Side-chain preferences of a minibinder against a DUF2141 domain

A phenylalanine on a surface loop, met by both helices of the starting binder, is the most distinctive residue of this site on a DUF2141 domain-containing protein from Sphingomonadales. The binder has 63 residues, arranged as two helices and a C-terminal tail. All structures and shifts in binding described here come from computation, not from measurement.

Target sequence: MLKRMLITAACLPLLAAEAAPQQASLHLTFEGLRSQKGSIRLCLWRDSAGYPDCAHGAGATKESVSAANPVIDITGLPPGDYAISAIHDENDNKKLDKSFIGMPTEGVAFSNNAKISFGPPKFDKARFHVEGDTTQTLRMRYFL

Starting binder sequence: DSPEEREMRRLGRISVPVERRVRRAEKILKRDPGNKRAQRRLKAAEREIEKLRSKLKAAKMFL

Co-folded model of the target and the binder:
Amino acid sequence: MLKRMLITAACLPLLAAEAAPQQASLHLTFEGLRSQKGSIRLCLWRDSAGYPDCAHGAGATKESVSAANPVIDITGLPPGDYAISAIHDENDNKKLDKSFIGMPTEGVAFSNNAKISFGPPKFDKARFHVEGDTTQTLRMRYFL
Amino acid sequence: DSPEEREMRRLGRISVPVERRVRRAEKILKRDPGNKRAQRRLKAAEREIEKLRSKLKAAKMFL
């Protein structure tokens, strides 16, 4: 007589899920907006791949907030290093409008208020650590 | 405001009338493609745009 032992499906790979990874929160405030029109559109970047191009950044976490209330809380973040790239999308066309010379015609901002010197700051200049409750205040910059 | 940011704004201000000249010449050429004056004006304005763009380095500056 063939005896089949039922392998209990109670595989305890679930033991690893007993404690959720420590989650972090990021409180963002945007300052220096020239108008309350449209939205602030931002990306959270975990590495330099695709940074700072939020429109095409498939691996970035995308968020938006009304420019009339330029404050956002982002929760459930794994602790670690991030960079932020943001635009003030005043006409709500979901992209950064540029002139013929490649100058933004709308506002831009970067974490750490990293210096803008004829180009976006490098990822490492915008990189900051997120752990627990972290705050960044970003200044919107306009060039036209 | 850093010196670099002030210079970027200056280049932006200079570029506005040049861009206007490009668009005006393009509008004429859309209706009259053989217009030699508009062709010359477009080419001259496009050269000015390229000079300003090279100073900016920022084709990928923004999102």

That phenylalanine, target Phe100, and its neighbour Ile101 lie against binder Ser15, Glu19, Val22, Arg23, Ile49, Arg53 and Leu56. Binder Met8 sits among target Met103, Ile116, Phe118 and Phe143, while the tail reaches target Ile87, Leu96 and Val108. Every mutation is in the binder, and each variant is built from and compared with the current lead, initially the starting design.

Mutating glutamate 19 to phenylalanine, arginine 23 to lysine, leucine 56 to lysine and leucine 63 to tyrosine is expected to reduce affinity. The first two originally lie against target Phe100, Leu56 against target Ile101, Met103 and Phe118, and Leu63 against target Pro52 and Ile87. The variant cannot be placed reliably, though a charge in the nonpolar setting of position 56 is a plausible liability.

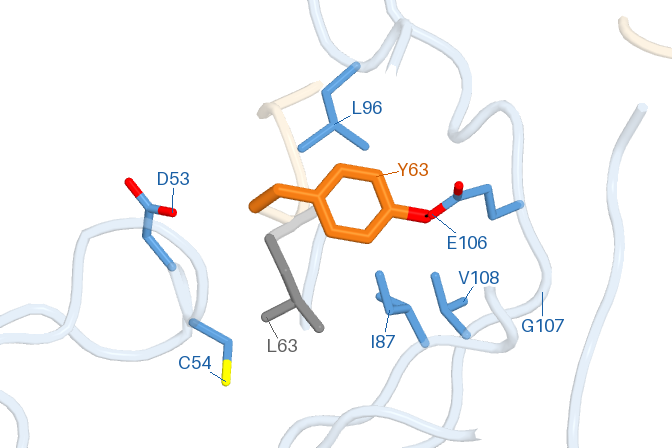
Leucine 63 to tyrosine, with the old side chain in gray, the new in orange, and target residues including Ile87, Leu96 and Val108 in blue. Here and below, any dashes link polar atoms that lie close in one sampled model; the text follows the consensus of the predictions, so the two can differ.

With lysine 60 to histidine and methionine 61 to leucine in the tail, the rank is essentially unchanged, and the lead stays. His60 gains a glancing contact with target Gly119 and Pro120, while Leu61 loosens the packing that methionine makes there.

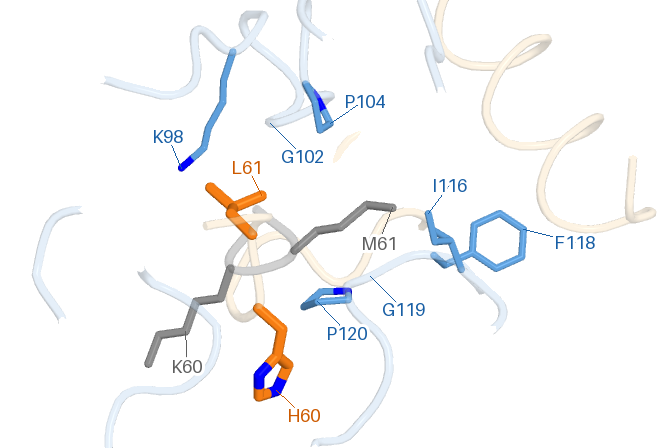
Lysine 60 to histidine and methionine 61 to leucine, near target Lys98, Gly119 and Pro120.

A variant carrying arginine 9 to valine and glycine 12 to leucine, both in the first helix, ranks lower. In the lead, Arg9 hydrogen-bonds to the backbone of target Tyr142 and rests on Phe143, and Gly12 grazes target Met103, Phe143 and Leu144. Valine cannot supply that side-chain bond, but without a dependable model the two effects remain unresolved.

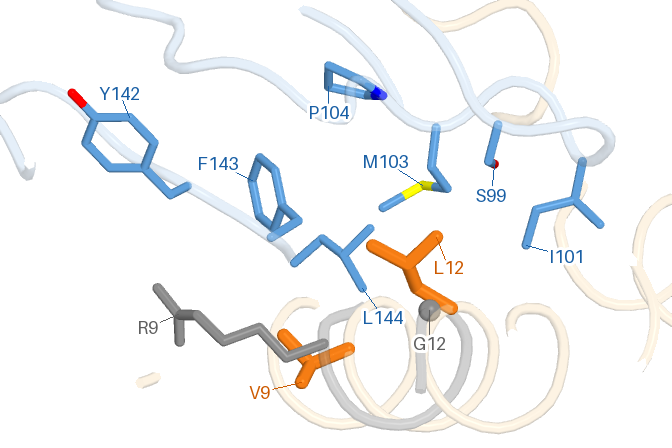
Arginine 9 to valine and glycine 12 to leucine, with target Met103, Tyr142, Phe143 and Leu144.

Leucine 11 to lysine with leucine 56 to lysine is predicted to bind far more weakly. The leucines, one on each helix, face target Ile101 and Phe118, Leu11 only loosely. No clear binding mode emerges, probably because this hydrophobic surface cannot compensate for removing charged groups from water.

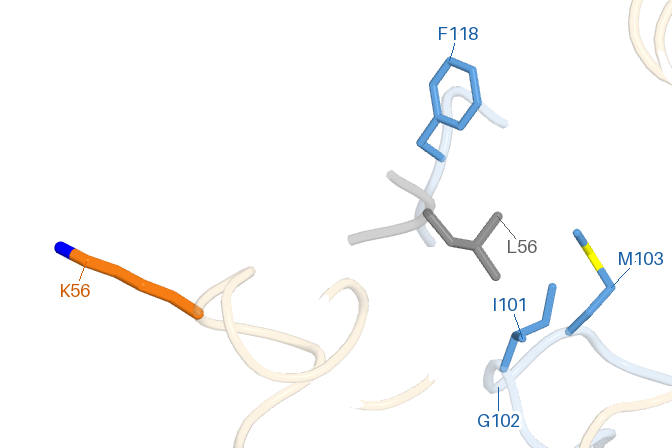
Leucine 56 to lysine, overlaid on the earlier pose beside target Ile101, Met103 and Phe118.

Changing alanine 58 to glutamate and phenylalanine 62 to serine leaves expected affinity about level, and neither mutation is retained. Position 62 gives up target Leu96, Pro104 and Val108 and its backbone hydrogen bond to Lys98. The binder shifts, however, bringing its Ala59 and Lys60 onto target Phe118 and its Leu63 onto target Ser117, which may offset the loss.

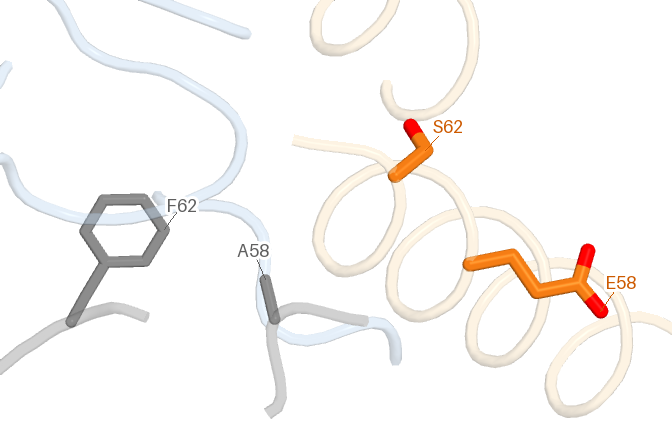
Alanine 58 to glutamate and phenylalanine 62 to serine, with the old binder overlaid on the new pose and no target residue near enough to draw.

The pairing of glutamate 4 to leucine with isoleucine 49 to phenylalanine ranks far lower. Glu4, early in the first helix, forms a salt bridge with target Lys115, and Ile49 in the second meets target Phe100 and Ile101. The new complex is uncertain, so either the missing charge or the bulkier ring could be responsible.

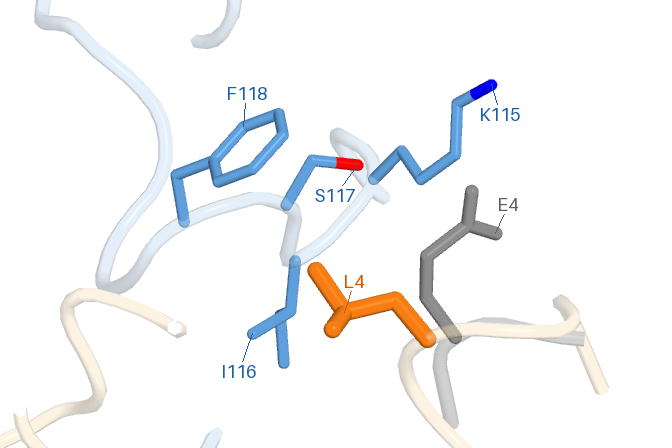
Glutamate 4 to leucine, beside target Lys115, Ser117 and Phe118.

A large reduction in affinity is expected from methionine 8 to valine, glycine 12 to tryptophan, arginine 23 to valine and leucine 52 to valine. Valine may be too short to fill the hydrophobic seat of Met8, and tryptophan too large beside target Met103 and Phe143. Three valines could also destabilise the helices, but no trustworthy structure is available to test these ideas.

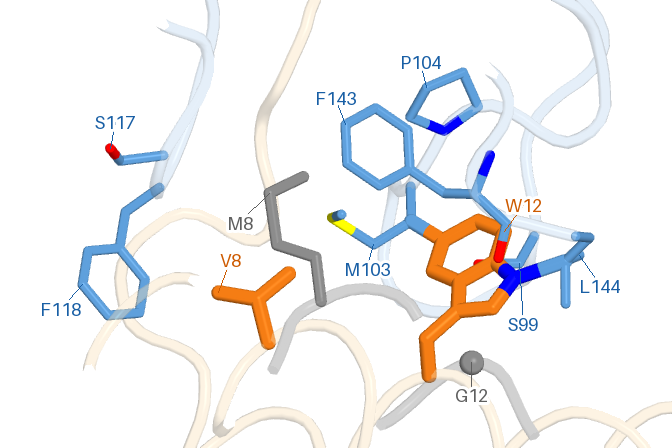
Methionine 8 to valine and glycine 12 to tryptophan, among target Met103, Phe118, Phe143 and Leu144.

Arginine 9 to tryptophan, leucine 11 to phenylalanine, glutamate 19 to aspartate and methionine 61 to glutamate together rank far lower. The binder finds no convincing position. Losing the arginine that bonds to target Tyr142 and placing a carboxylate near target Gly119 and Pro120 are both possible causes.

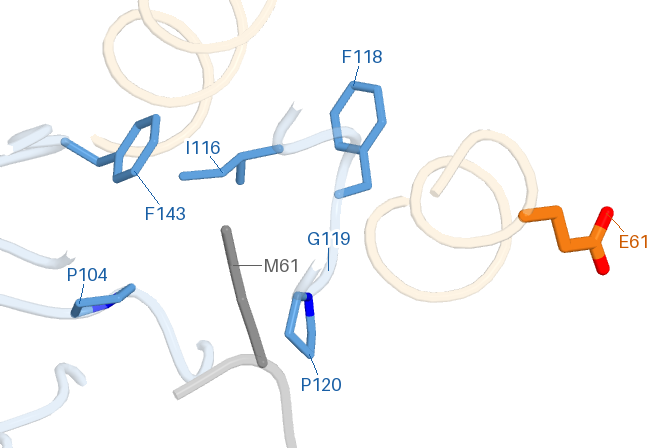
Methionine 61 to glutamate, overlaid on the earlier pose near target Phe118, Gly119 and Pro120.

Valine 16 to leucine with glutamate 26 to arginine, both in the first helix, is expected to enhance affinity. Leu16 settles against target Leu144, which valine only brushes, and Arg26 lightly meets target Phe100, where glutamate has no lasting contact. Longer reach may help at either position. This variant becomes the current lead.

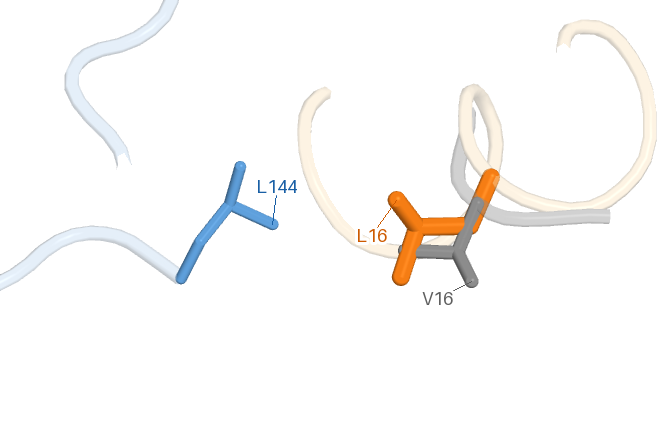
Valine 16 to leucine, beside target Leu144.

Alanine 59 to glutamate and leucine 63 to lysine make little difference to the rank and are set aside. In this lead, Ala59 only skims target Lys98, and Leu63 sits loosely near target Asp53, Leu96 and Lys98. Glu59 makes no persistent contact and Lys63 remains peripheral, so there is apparently little packing to lose.

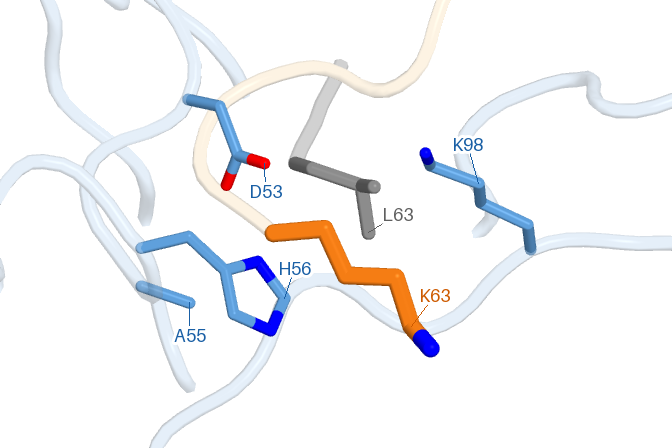
Leucine 63 to lysine, near target Asp53, Ala55, His56 and Lys98.

With arginine 9 to aspartate and leucine 63 to valine, the binder is predicted to bind much more weakly. Asp9 forms a salt bridge with target Arg141 in place of the contacts with Tyr142 and Phe143, and binder Glu4 loses its bridge to target Lys115. Val63 scarcely reaches target Lys98. The new ion pair seems a poor exchange for what arginine provides.

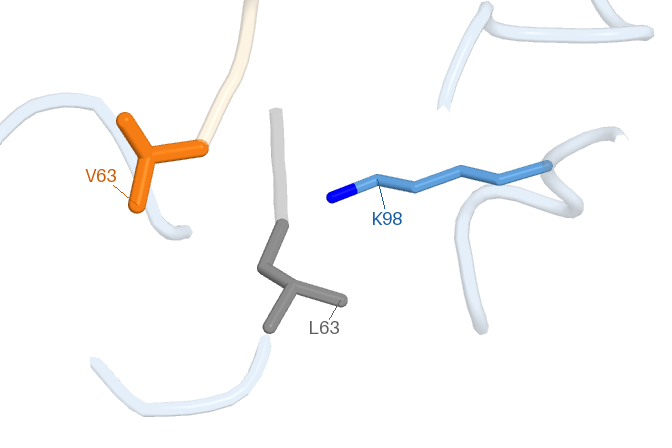
Leucine 63 to valine near target Lys98, with the old binder overlaid on the new pose.

The variant with methionine 61 to phenylalanine and phenylalanine 62 to serine is predicted to bind more tightly. Phe61 keeps target Gly119 and Pro120 and takes over from position 62 both the contact with target Pro104 and the backbone bond to Lys98. Ser62 lies against target Asp53, and binder Leu63 gains target Val108 and Phe110, previously covered by the old ring. The tail appears to fit better in this arrangement, and both mutations are carried forward.

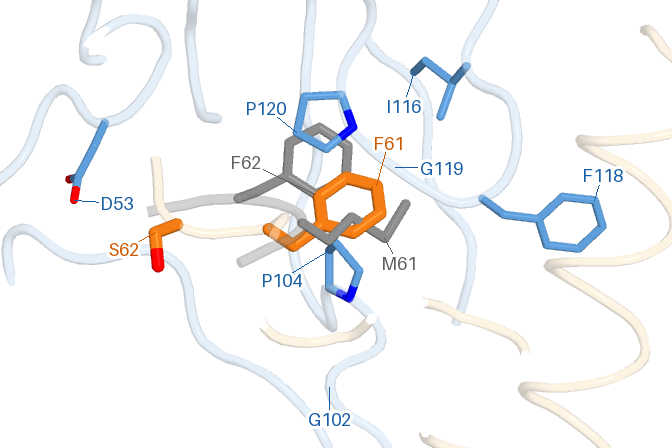
Methionine 61 to phenylalanine and phenylalanine 62 to serine, with target Asp53, Pro104, Gly119 and Pro120.

Glutamate 4 to aspartate, glycine 12 to leucine, lysine 57 to histidine and leucine 63 to isoleucine together rank higher, giving a new lead. Asp4 trades the salt bridge for a hydrogen bond to target Ser117, and Leu12 presses against target Met103, Phe143 and Leu144. His57 engages target Phe118 more fully, and Ile63 exchanges target Pro52 for Pro120. No single mutation can be credited, but the fit of Leu12 suggests that its earlier setback arose from Val9 or the different background.

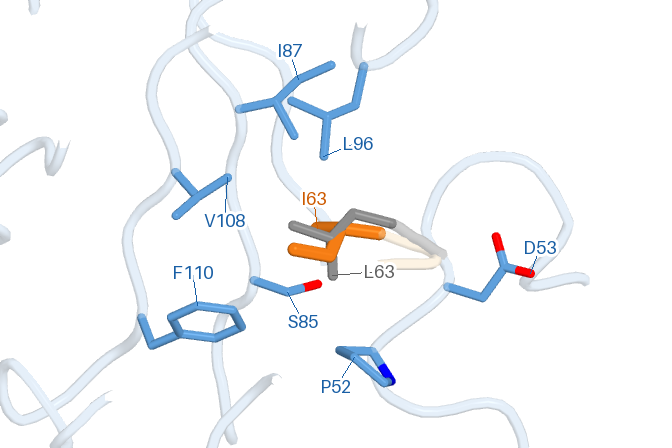
Leucine 63 to isoleucine, among target Ile87, Leu96, Val108 and Phe110.

Mutating aspartate 4 to arginine, arginine 13 to valine, leucine 56 to proline and phenylalanine 61 to glutamate is expected to reduce affinity sharply. The complex is not modelled with confidence. Proline probably disturbs the end of the second helix, glutamate replaces a ring in nonpolar surroundings, and Arg4 may repel target Lys115.

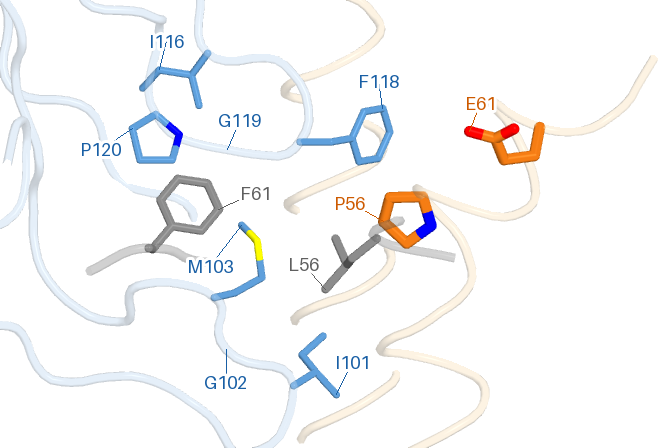
Leucine 56 to proline and phenylalanine 61 to glutamate, overlaid on the earlier pose with target Ile101, Met103, Phe118 and Pro120.

Arginine 53 to leucine with isoleucine 63 to glutamate ranks far lower. Binder Leu53 still meets target Ile101 but lacks the hydrogen bond to the Phe100 backbone. Glu63 leaves the hydrophobic patch around target Ile87 and Val108, presumably because its charge favors water, and binder Phe61 loses its bond to target Lys98.

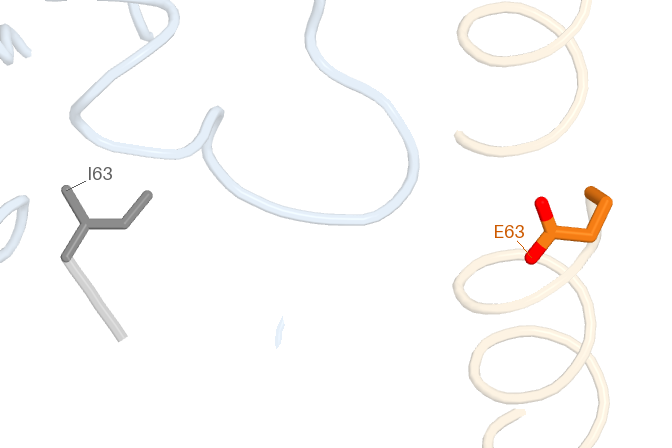
Isoleucine 63 to glutamate, with the old binder overlaid on the new pose and no target residue within drawing range.

Much weaker binding is predicted for leucine 12 to isoleucine, glutamate 19 to glutamine, arginine 53 to phenylalanine and phenylalanine 61 to histidine. In the lead, Glu19 and Arg53 both hydrogen-bond to the backbone of target Phe100. Disturbing this pair, or making the ring at 61 more polar, could explain the result, although the variant's placement is unreliable.

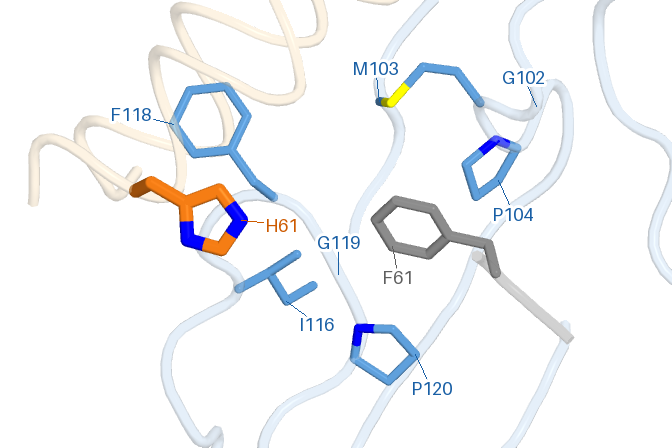
Phenylalanine 61 to histidine, overlaid on the earlier pose among target Met103, Pro104, Phe118 and Pro120.

Aspartate 4 to isoleucine with arginine 26 to phenylalanine is expected to reduce affinity. Ile4 stays against target Ser117 and Phe118 without the hydrogen bond, and Phe26 makes no stable contact. Binder Glu7 and Met8 also lose target Phe118 and Ser117, respectively, suggesting that a polar anchor at position 4 helps seat the helix.

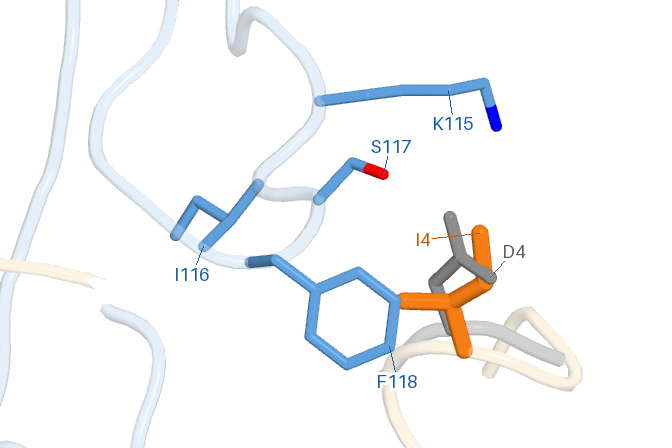
Aspartate 4 to isoleucine, beside target Lys115, Ser117 and Phe118.

A variant combining leucine 12 to glycine, arginine 23 to lysine, isoleucine 49 to methionine and lysine 60 to glycine ranks far lower. Lys23 and Met49 keep their predecessors' partners, whereas Gly12 hardly reaches target Met103, Phe143 and Leu144. Binder Leu56 also loses target Phe118, and Phe61 its bond to target Lys98. A gap at position 12 and a more flexible tail are likely contributors.

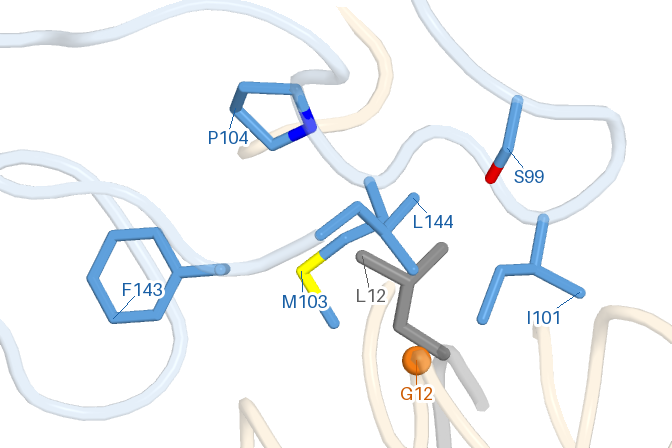
Leucine 12 to glycine, with target Met103, Phe143 and Leu144.

Glutamate 7 to glycine with histidine 57 to phenylalanine is predicted to bind far more weakly. Both original side chains rest on target Phe118, and both replacements merely graze it. Binder Ala59 loses that ring too. New contacts from binder Leu11 and Ser62 apparently do not compensate, and glycine may also loosen the first helix.

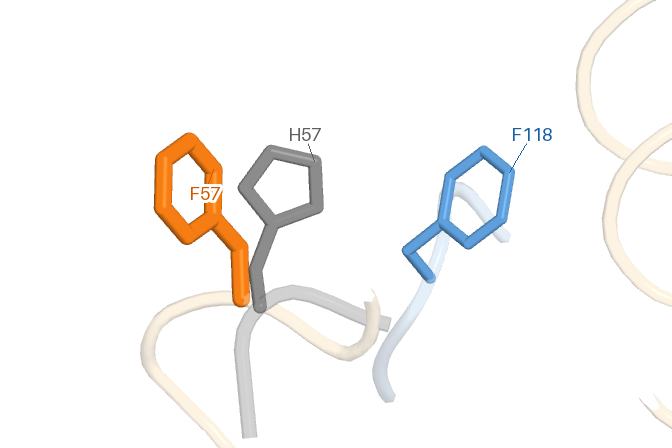
Histidine 57 to phenylalanine, beside target Phe118.

The best design overall is therefore the lead carrying Asp4, Leu12, Leu16, Arg26, His57, Phe61, Ser62 and Ile63. It ranks far higher than the starting binder, and its interface is predicted with confidence.

Final binder sequence: DSPDEREMRRLLRISLPVERRVRRARKILKRDPGNKRAQRRLKAAEREIEKLRSKLHAAKFSI

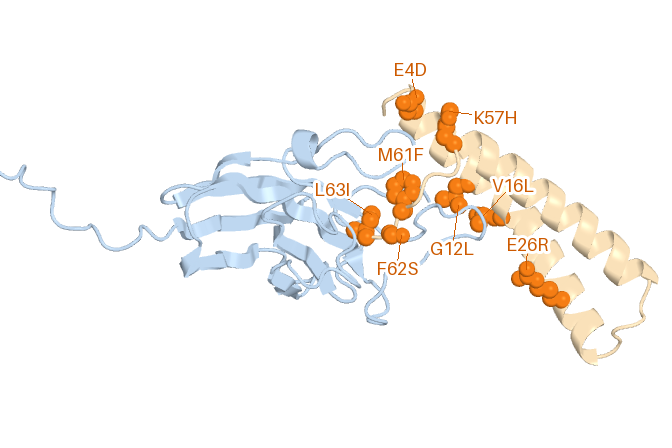
The whole final complex, with the target in pale blue, the binder in pale orange and side chains that differ from the start as orange spheres.

The predictions favor a binder that covers this target's hydrophobic loops with closely fitting nonpolar side chains, although mutations made in groups leave each individual preference an inference. Binder Met8, Leu12 and Leu16 cover the surface around target Met103, Phe143 and Leu144, while binder Val22, Ile49, Leu52 and Leu56 gather around target Phe100 and Ile101. In the tail, the favored arrangement is phenylalanine at 61, serine at 62 and an aliphatic residue at 63 directed at target Ile87, Leu96, Val108 and Phe110.

Polar side chains secure the edges: an acid at binder position 4 for target Ser117 or Lys115, Arg9 for the backbone of target Tyr142, Glu19 and Arg53 for that of target Phe100, and Glu7 and His57 against target Phe118. The predictions disfavor variants that replace these anchors with hydrophobic residues, introduce glycine or proline at helical contacts, or put a charge at 56, at 61, or at 63 once it occupies its hydrophobic patch.